# Substitutions at the interface of a nanobody with ribosomal protein mL49

The target is large ribosomal subunit protein mL49 from Mucoromycotina: MLRSLTLLARRSYTTANNAPSYFVSRTSNNGIPVYTDFKNGGTQHLTIIRRIEGDAEALKNEIVALFPDAPSNFARVNPVNNHIILKGIHMNEIKEWLIQKGF

The starting binder is a nanobody (VHH): EVQLVESGGGLVQPGGSLTLSCAASGSISDFSIMAWYRQAPGKKRELVAEIFRNGDTDYMDSVKGRFTISRDNAKNSVYLQMNSLRAEDTAVYYCAAINYDADPYYTDHWGQGTLVTVSS

Structure prediction before any mutation:
Amino acid sequence: MLRSLTLLARRSYTTANNAPSYFVSRTSNNGIPVYTDFKNGGTQHLTIIRRIEGDAEALKNEIVALFPDAPSNFARVNPVNNHIILKGIHMNEIKEWLIQKGF
Amino acid sequence: EVQLVESGGGLVQPGGSLTLSCAASGSISDFSIMAWYRQAPGKKRELVAEIFRNGDTDYMDSVKGRFTISRDNAKNSVYLQMNSLRAEDTAVYYCAAINYDADPYYTDHWGQGTLVTVSS
């Protein structure tokens, strides 16, 4: 609602007078739903964003814009569960960004 | 290929309890997420609870405080303790395992399901 009046920077998702095309809900413990996954004995890291309702591809594209130097395969969406998977450890940055977005 | 087999479903009265088990044919520590889903007749499958590789858990809001997901990596098993059961919990419950290791593909594994019926 009021967010559309204050969005002057790189925001492609909230310039319209409608609700965002996605929503990220808090976990059952009222936390931001961003997780780190370590694989290959802790040498490979993923950041997983979950509890996404609606257009996860739109959210992914906004997040990718935060990392202009990232490779082309930096982020992906699993359409079965609507998760966004990022390469690397980005949990704190993504949590802070989601809070600033109002989630 | 990993196989998941659910057990523990059955008929129970409202307010009752059941424990669902999911036995995996391989190591469950290899998966990013182990989860329980459910599907009631005529409805879409919905996520009930999940446990991440690092041990973090999350629940759908309507089951929080009543259901507990847990695992035993030594037994390659995942459990769903269901307490204070209600008629709306009636569904086929599915165990799922998700691996995000292979880019760009996801390896999703599903059990055949176990029926839970909550009826007086």
């Amino acid at each position: 609602m009021l967010r559309s009046l204050t969005l002057l920077a790189r925001r492609s998702y909230t310039t319209a007078n409608n609700a965002p095309s996605y929503f990220v809900s808090r976990t059952s413990n009222n936390g931001i739903p961003v997780y780190t996954d370590f694989k290959n004995g802790g040498t490979q890291h993923l950041t997983i964003i979950r509890r996404i309702e609606g257009d996860a591809e739109a959210l992914k594209n906004e997040i990718v814009a935060l990392f202009p130097d990232a490779p082309s395969n930096f982020a992906r969406v699993n359409p079965v569960n609507n998760h966004i998977i990022l390469k690397g450890i980005h949990m704190n940055e993504i949590k802070e960004w989601l809070i600033q977005k109002g989630f | 290929e990993v196989q998941l087999v659910e057990s523990g479903g059955g008929l129970v009265q409202p307010g009752g309890s059941l424990t669902l088990s999911c036995a995996a044919s391989g190591s469950i520590s290899d998966f990013s997420i182990m989860a329980w889903y459910r599907q009631a007749p005529g409805k879409k499958r919905e996520l009930v609870a999940e446990i991440f590789r690092n041990g973090d858990t999350d629940y759908m809001d309507s089951v929080k405080g009543r259901f507990t997901i847990s695992r035993d990596n030594a037994k390659n098993s995942v459990y769903l303790q269901m307490n204070s059961l209600r008629a709306e919990d009636t569904a086929v419950y599915y165990c799922a395992a998700i691996n995000y290791d292979a880019d760009p593909y996801y390896t999703d594994h599903w059990g055949q399901g176990t029926l839970v019926t909550v009826s007086s």

The site spans several target strands and adjoining loops. Target Y35, R50 and R51 face the nanobody's CDR2, while target D37 meets binder S32 and R53. From CDR3, binder Y100 rests against target I48, N78 and I85, and binder D101 lies beside target K39. Numbering is sequential along each chain and follows no antibody scheme.

All structures and effects on binding described here are computed, and none is measured. Each trial modifies the best design so far, called the incumbent, and is compared with it. Substitutions are always in the binder.

## 1. F52->K

F52->K scores far below the starting design. The original CDR2 phenylalanine lies against target Y35 and R50, whereas the lysine variant cannot be placed reliably on the target. A plausible inference is that exchanging an aromatic surface for a positive charge is unfavourable beside an arginine.

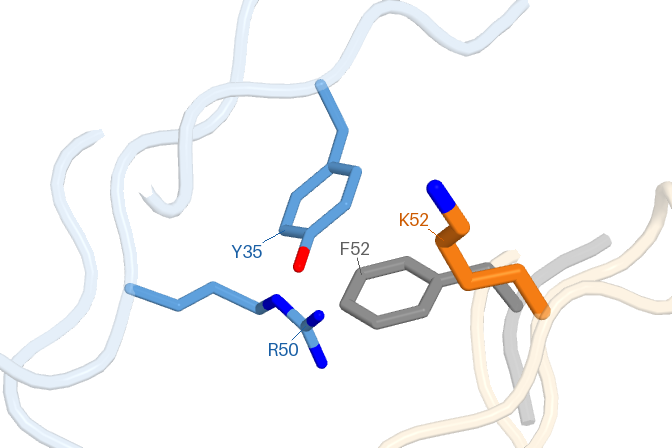
F52->K beside target Y35 and R50, with the old side chain in gray, the new one in orange and target residues in blue. Throughout, dashed lines are the polar contacts of just the one model drawn; the discussion ignores those that don't recur across predictions.

## 2. I33->N

With I33->N, the design scores below the incumbent. Either side chain at this CDR1 position only grazes target H83, so direct contacts do not explain the result. However, binder Y100 loses its hydrogen bond to target N78, and binder D101 its backbone bond to target K39. The isoleucine may help support CDR3.

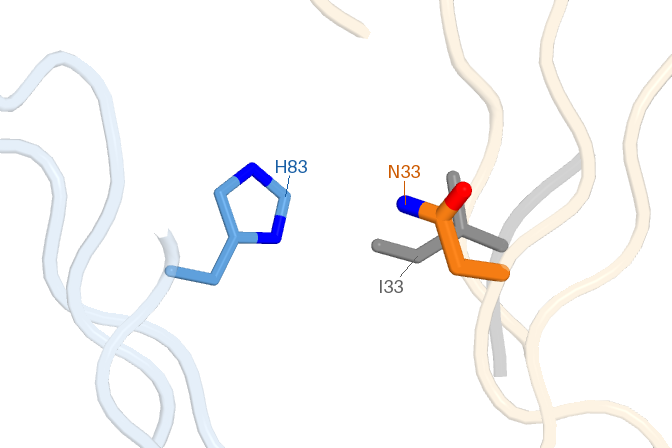
I33->N near target H83.

## 3. D58->Y/D101->W

The pair D58->Y/D101->W scores below the incumbent. In CDR2, tyrosine trades the aspartate's salt bridges with target R50 and R51 for contact with target Y35. In CDR3, tryptophan spreads across target F38, K39 and Q44 to L46, while binder D103 loses its salt bridge to target K87. The added bulk may disturb neighbouring interactions, but neither substitution can be blamed individually.

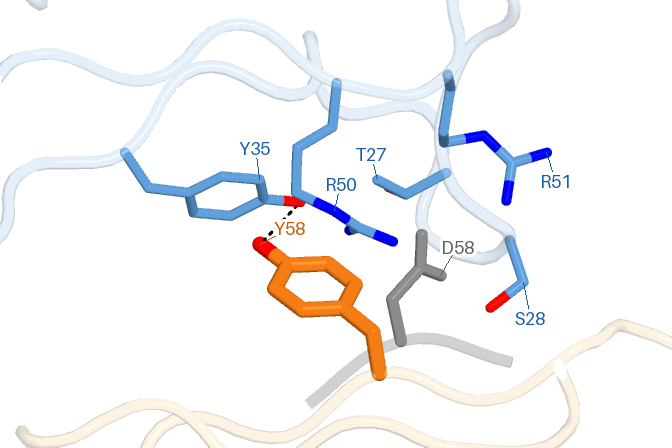
D58->Y with target T27, S28, Y35, R50 and R51.

## 4. Y100->W/D108->I

Y100->W/D108->I scores far below the incumbent. No dependable model of the complex emerges. The original Y100 hydrogen-bonds to target N78, N81 and H83, whereas binder D108 scarcely reaches the surface. A poor fit of the larger tryptophan therefore seems the likelier cause, although the trial does not isolate it.

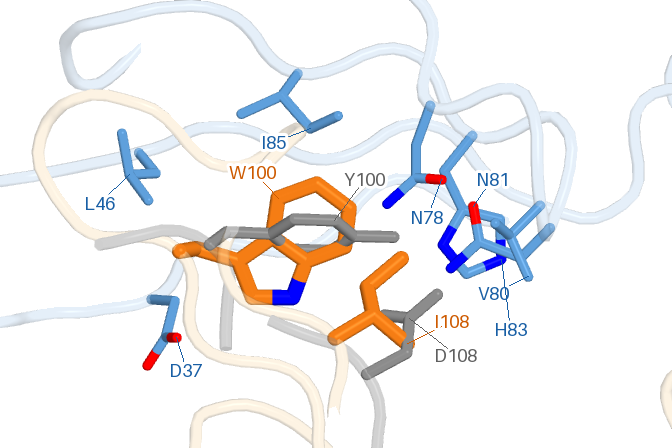
Y100->W/D108->I with target residues including N78, V80, N81, H83 and I85.

## 5. A102->Y/D108->N

A102->Y/D108->N scores above the starting design and becomes the incumbent. Alanine offers only a backbone hydrogen bond to target R76, while tyrosine lies against target Q44, L46 and K87 and bonds to the backbone of target H45. Further along CDR3, asparagine turns a marginal position into one that hydrogen-bonds to target N78 and contacts target V80. Either gain could contribute.

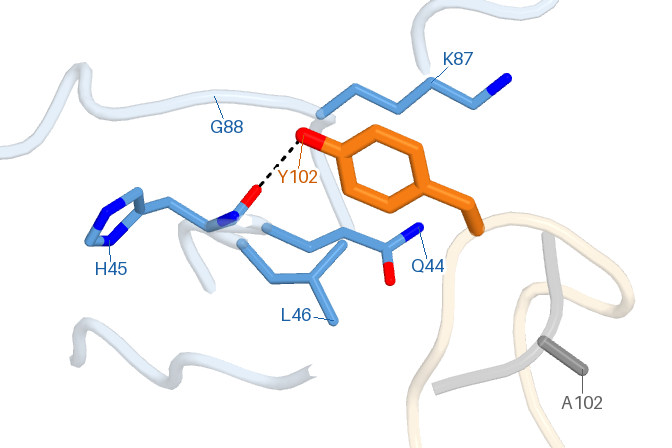
A102->Y near target Q44, H45, L46 and K87, with the old binder superimposed on the new pose.

## 6. N108->M

N108->M scores about level with the incumbent, and asparagine stays. Methionine preserves the contact with target V80 but gives up the hydrogen bond to target N78. That bond appears dispensable, or else is offset by a salt bridge gained between binder D61 and target R51.

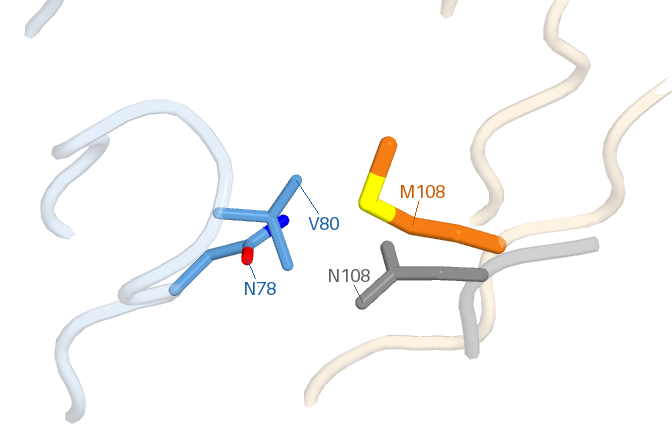
N108->M beside target N78 and V80.

## 7. D58->S

After D58->S, the design scores much the same, so aspartate is retained. The short, neutral serine loses the salt bridges to target R50 and R51 and hardly reaches either residue. These exposed charge pairs apparently add little net benefit, which suggests that their loss alone does not explain trial 3.

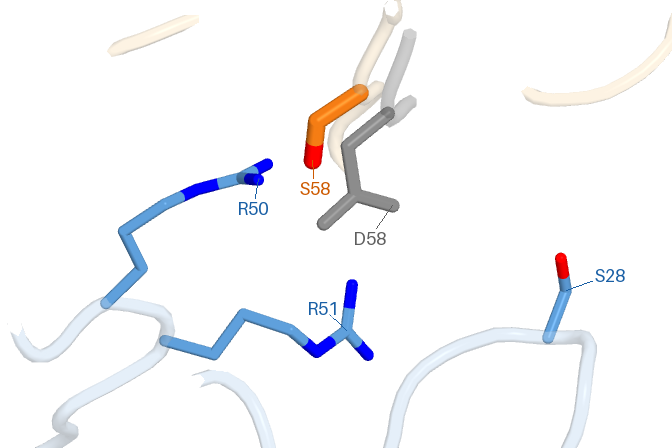
D58->S with target S28, R50 and R51.

## 8. S32->T

S32->T scores above the incumbent and is carried forward. Both CDR1 side chains hydrogen-bond to target D37, but threonine, with its extra methyl group, also fits against that residue. Binder N54 additionally gains contact with target Y35. The benefit probably comes from closer packing around a preserved polar interaction.

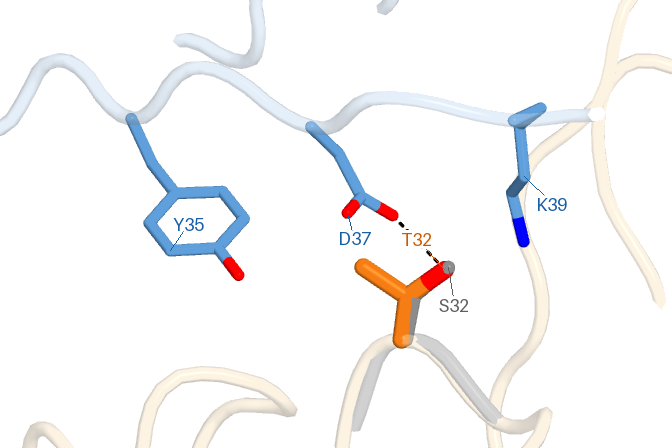
S32->T near target Y35, D37 and K39.

## 9. Y100->T

The variant Y100->T scores below the incumbent. Threonine still contacts target I48 and I85 and forms a hydrogen bond to target K39, but the tyrosine's bonds to target N78, N81 and H83 disappear. The smaller side chain seems unable to span both the hydrophobic patch and the polar residues beyond it.

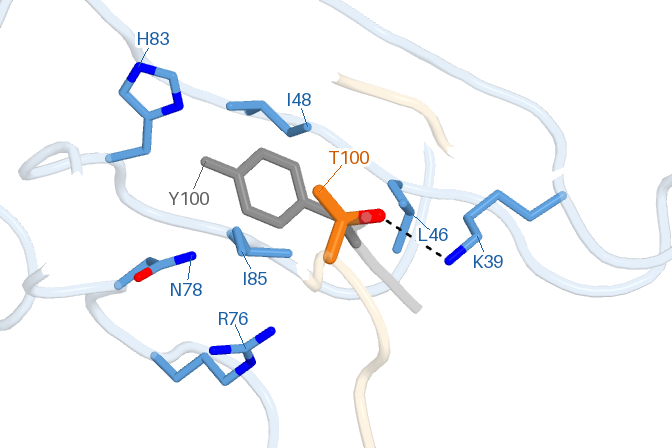
Y100->T among target K39, I48, N78, H83 and I85.

## 10. I33->E/N54->M/Y100->T/Y106->N

Together, I33->E/N54->M/Y100->T/Y106->N score far below the incumbent. The binder shifts, and its T100 again lacks the bonds to target N78, N81 and H83. Position 106 loses its hold on target R76 to P79, position 54 moves from target Y35 to F38, and position 33 remains peripheral. Y100->T is unfavourable alone, but the further decline cannot be assigned to one substitution.

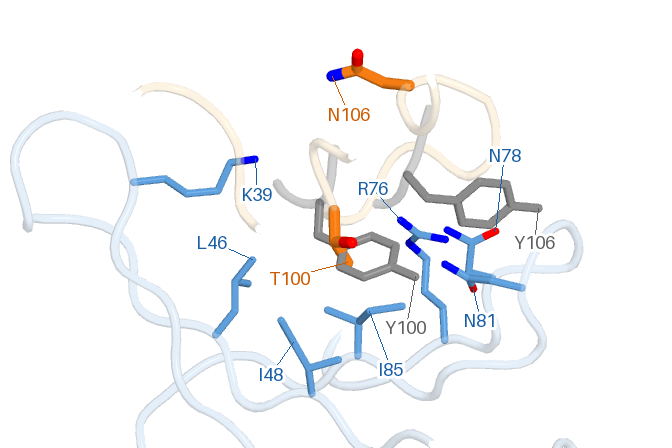
Y100->T/Y106->N with target K39, I48, R76, N78, N81 and I85.

## 11. I98->W/Y102->E/Y105->N/N108->F

I98->W/Y102->E/Y105->N/N108->F scores below the incumbent. Tryptophan gains contact with target N81, but glutamate at 102 loses target L46 and the bond to target H45. Asparagine at 105 relinquishes a broad contact including target F74 to R76, and phenylalanine at 108 keeps target V80 without bonding to target N78. Reduced CDR3 packing is a possible cause, though the individual effects are unresolved.

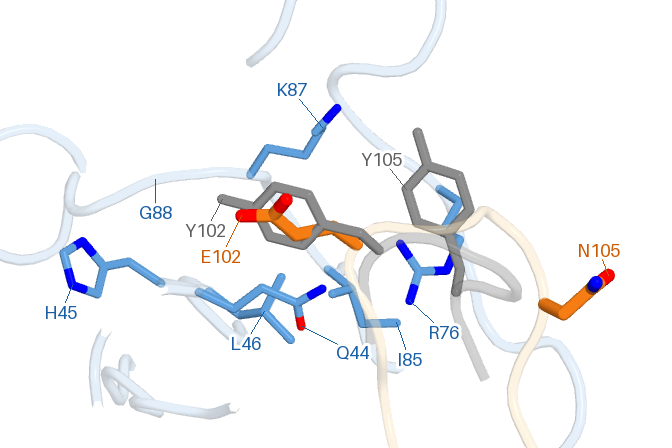
Y102->E/Y105->N with target Q44, H45, L46, R76, I85 and K87.

## 12. Y106->V

Y106->V scores on a par with the incumbent and is not adopted. Tyrosine covers target R76, V77, N78 and P79, of which valine retains only N78. The ring's wider footprint thus seems to contribute little, in contrast to that of binder Y100.

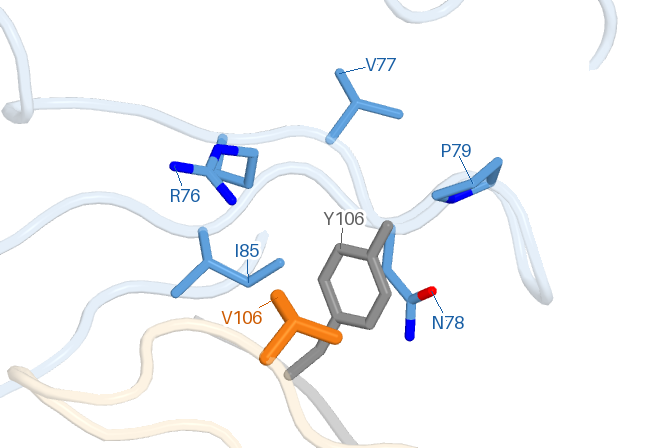
Y106->V beside target R76, V77, N78 and P79.

## 13. Y102->F

With Y102->F, the design scores about even with the incumbent, which keeps its tyrosine. Phenylalanine sits against target Q44, H45, L46 and K87 without the hydrogen bond to the H45 backbone. The useful part of this side chain is therefore probably the ring, with the hydroxyl optional.

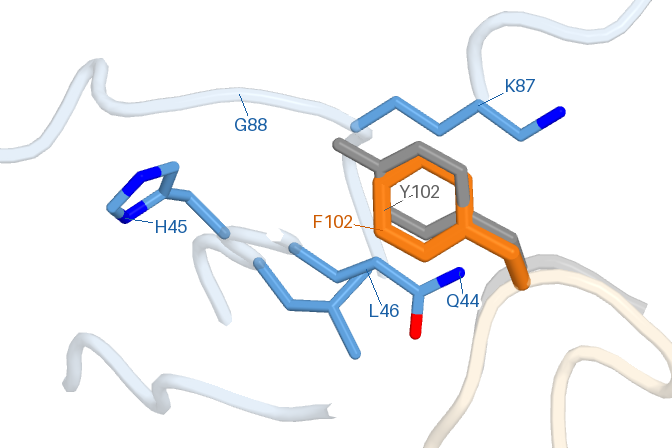
Y102->F with target Q44, H45, L46 and K87.

## 14. Y100->F/D101->K

The combination Y100->F/D101->K scores far below the incumbent. Phenylalanine contacts target L46 and I85 but, lacking a hydroxyl, makes no hydrogen bonds to target N78, N81 or H83. Lysine has only glancing contacts, yet brings a positive charge near target K39. Both the lost bonds and the charge reversal may matter.

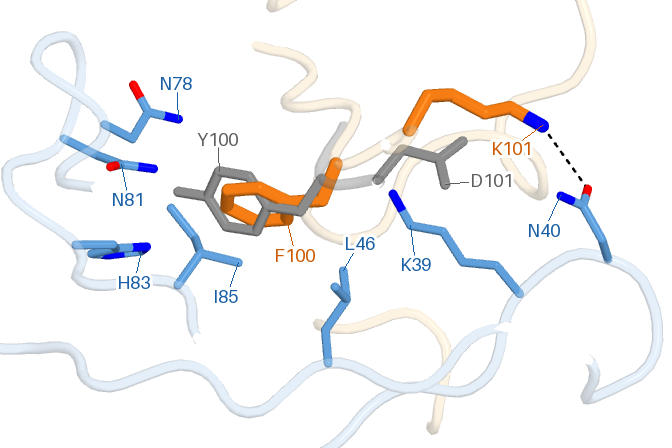
Y100->F/D101->K with target K39, L46, N78, N81, H83 and I85.

## 15. R53->K/D58->E/I98->E/Y102->M

R53->K/D58->E/I98->E/Y102->M scores far below the incumbent. Lysine preserves the salt bridge to target D37, and glutamate at 98 gains a hydrogen bond to target N81. Glutamate at 58 keeps target R51 but loses S28 and R50, while methionine loses target H45 and L46. Removing the ring at 102 may contribute, but no single contact clearly accounts for so large a decline.

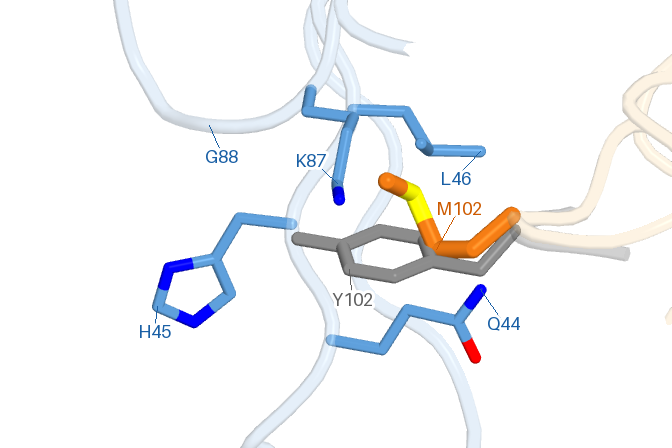
Y102->M with target Q44, H45, L46 and K87.

## 16. N54->Q

N54->Q scores essentially the same as the incumbent, which remains in place. The longer CDR2 amide leaves target Y35 and hydrogen-bonds to target D37, while binder T32 loses its own bond to that aspartate. One partner seems simply to replace another.

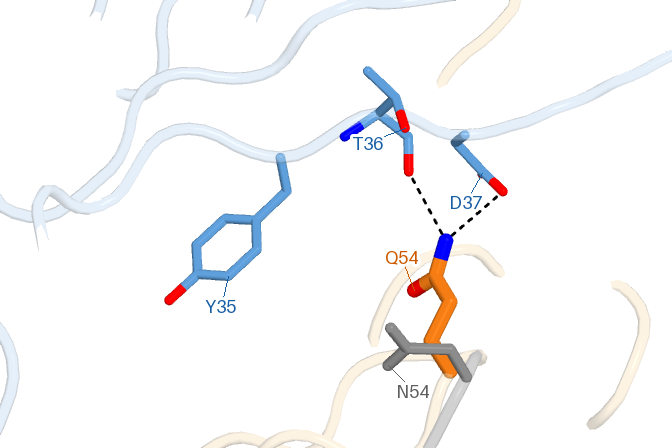
N54->Q near target Y35, T36 and D37.

## 17. N99->D/P104->V/Y105->N/Y106->P

N99->D/P104->V/Y105->N/Y106->P scores above the incumbent, and all four substitutions are kept. Aspartate converts a hydrogen bond with target K39 into a salt bridge, and binder D101 now pairs with the same lysine. Valine at 104 gains a backbone hydrogen bond to target R76. Asparagine at 105 only brushes that arginine, and proline at 106 retains just target N78. Better charge pairing and altered loop geometry may outweigh the lost aromatic contacts, although no substitution can be credited alone.

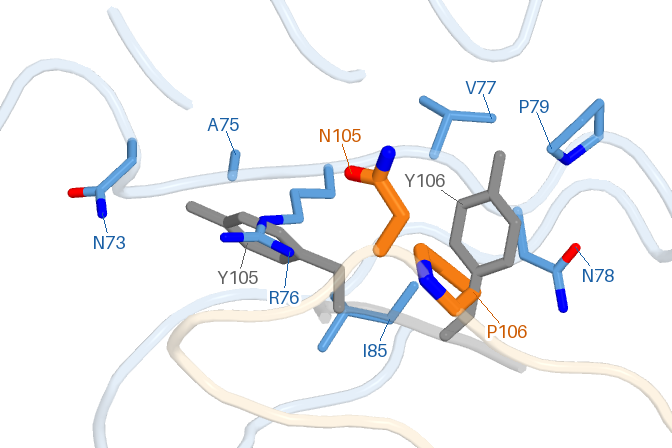
Y105->N/Y106->P with target N73, A75, R76, V77, N78 and P79.

## The resulting design and what the predictions favour

The best design is that of trial 17: EVQLVESGGGLVQPGGSLTLSCAASGSISDFTIMAWYRQAPGKKRELVAEIFRNGDTDYMDSVKGRFTISRDNAKNSVYLQMNSLRAEDTAVYYCAAIDYDYDVNPTNHWGQGTLVTVSS

It carries S32->T/N99->D/A102->Y/P104->V/Y105->N/Y106->P/D108->N, scores far above the starting nanobody and has a confidently predicted interface.

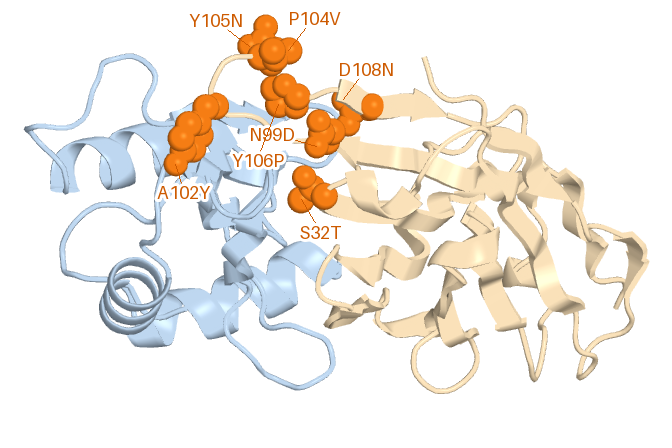
The final complex, with the target in pale blue, the binder in pale orange and side chains that differ from the start as orange spheres.

In CDR3, the predictions favour tyrosine at binder position 100, where it covers target I48 and I85 and hydrogen-bonds to target N78, N81 and H83. They also favour an aromatic ring at 102, either tyrosine or phenylalanine, against target Q44, L46 and K87. The best design places aspartates at 99 and 101 beside target K39, although the evidence for them comes from combined substitutions.

Outside CDR3, the preferred binder residues are threonine at 32 against target D37, phenylalanine at 52 against target Y35 and R50, and isoleucine at 33, perhaps as loop support. Other binder positions are more permissive in the models: 54 accepts glutamine, 58 serine, 106 valine and 108 methionine, and the best design does without the ring at 105. An extensive set of contacts therefore need not mark an essential residue.

The predictions argue against lysine at binder position 52, asparagine at 33 and replacement of Y100. Less conclusively, they discourage a positive charge at 101, a non-aromatic residue at 102, and bulky aromatics at 58 and 101 together.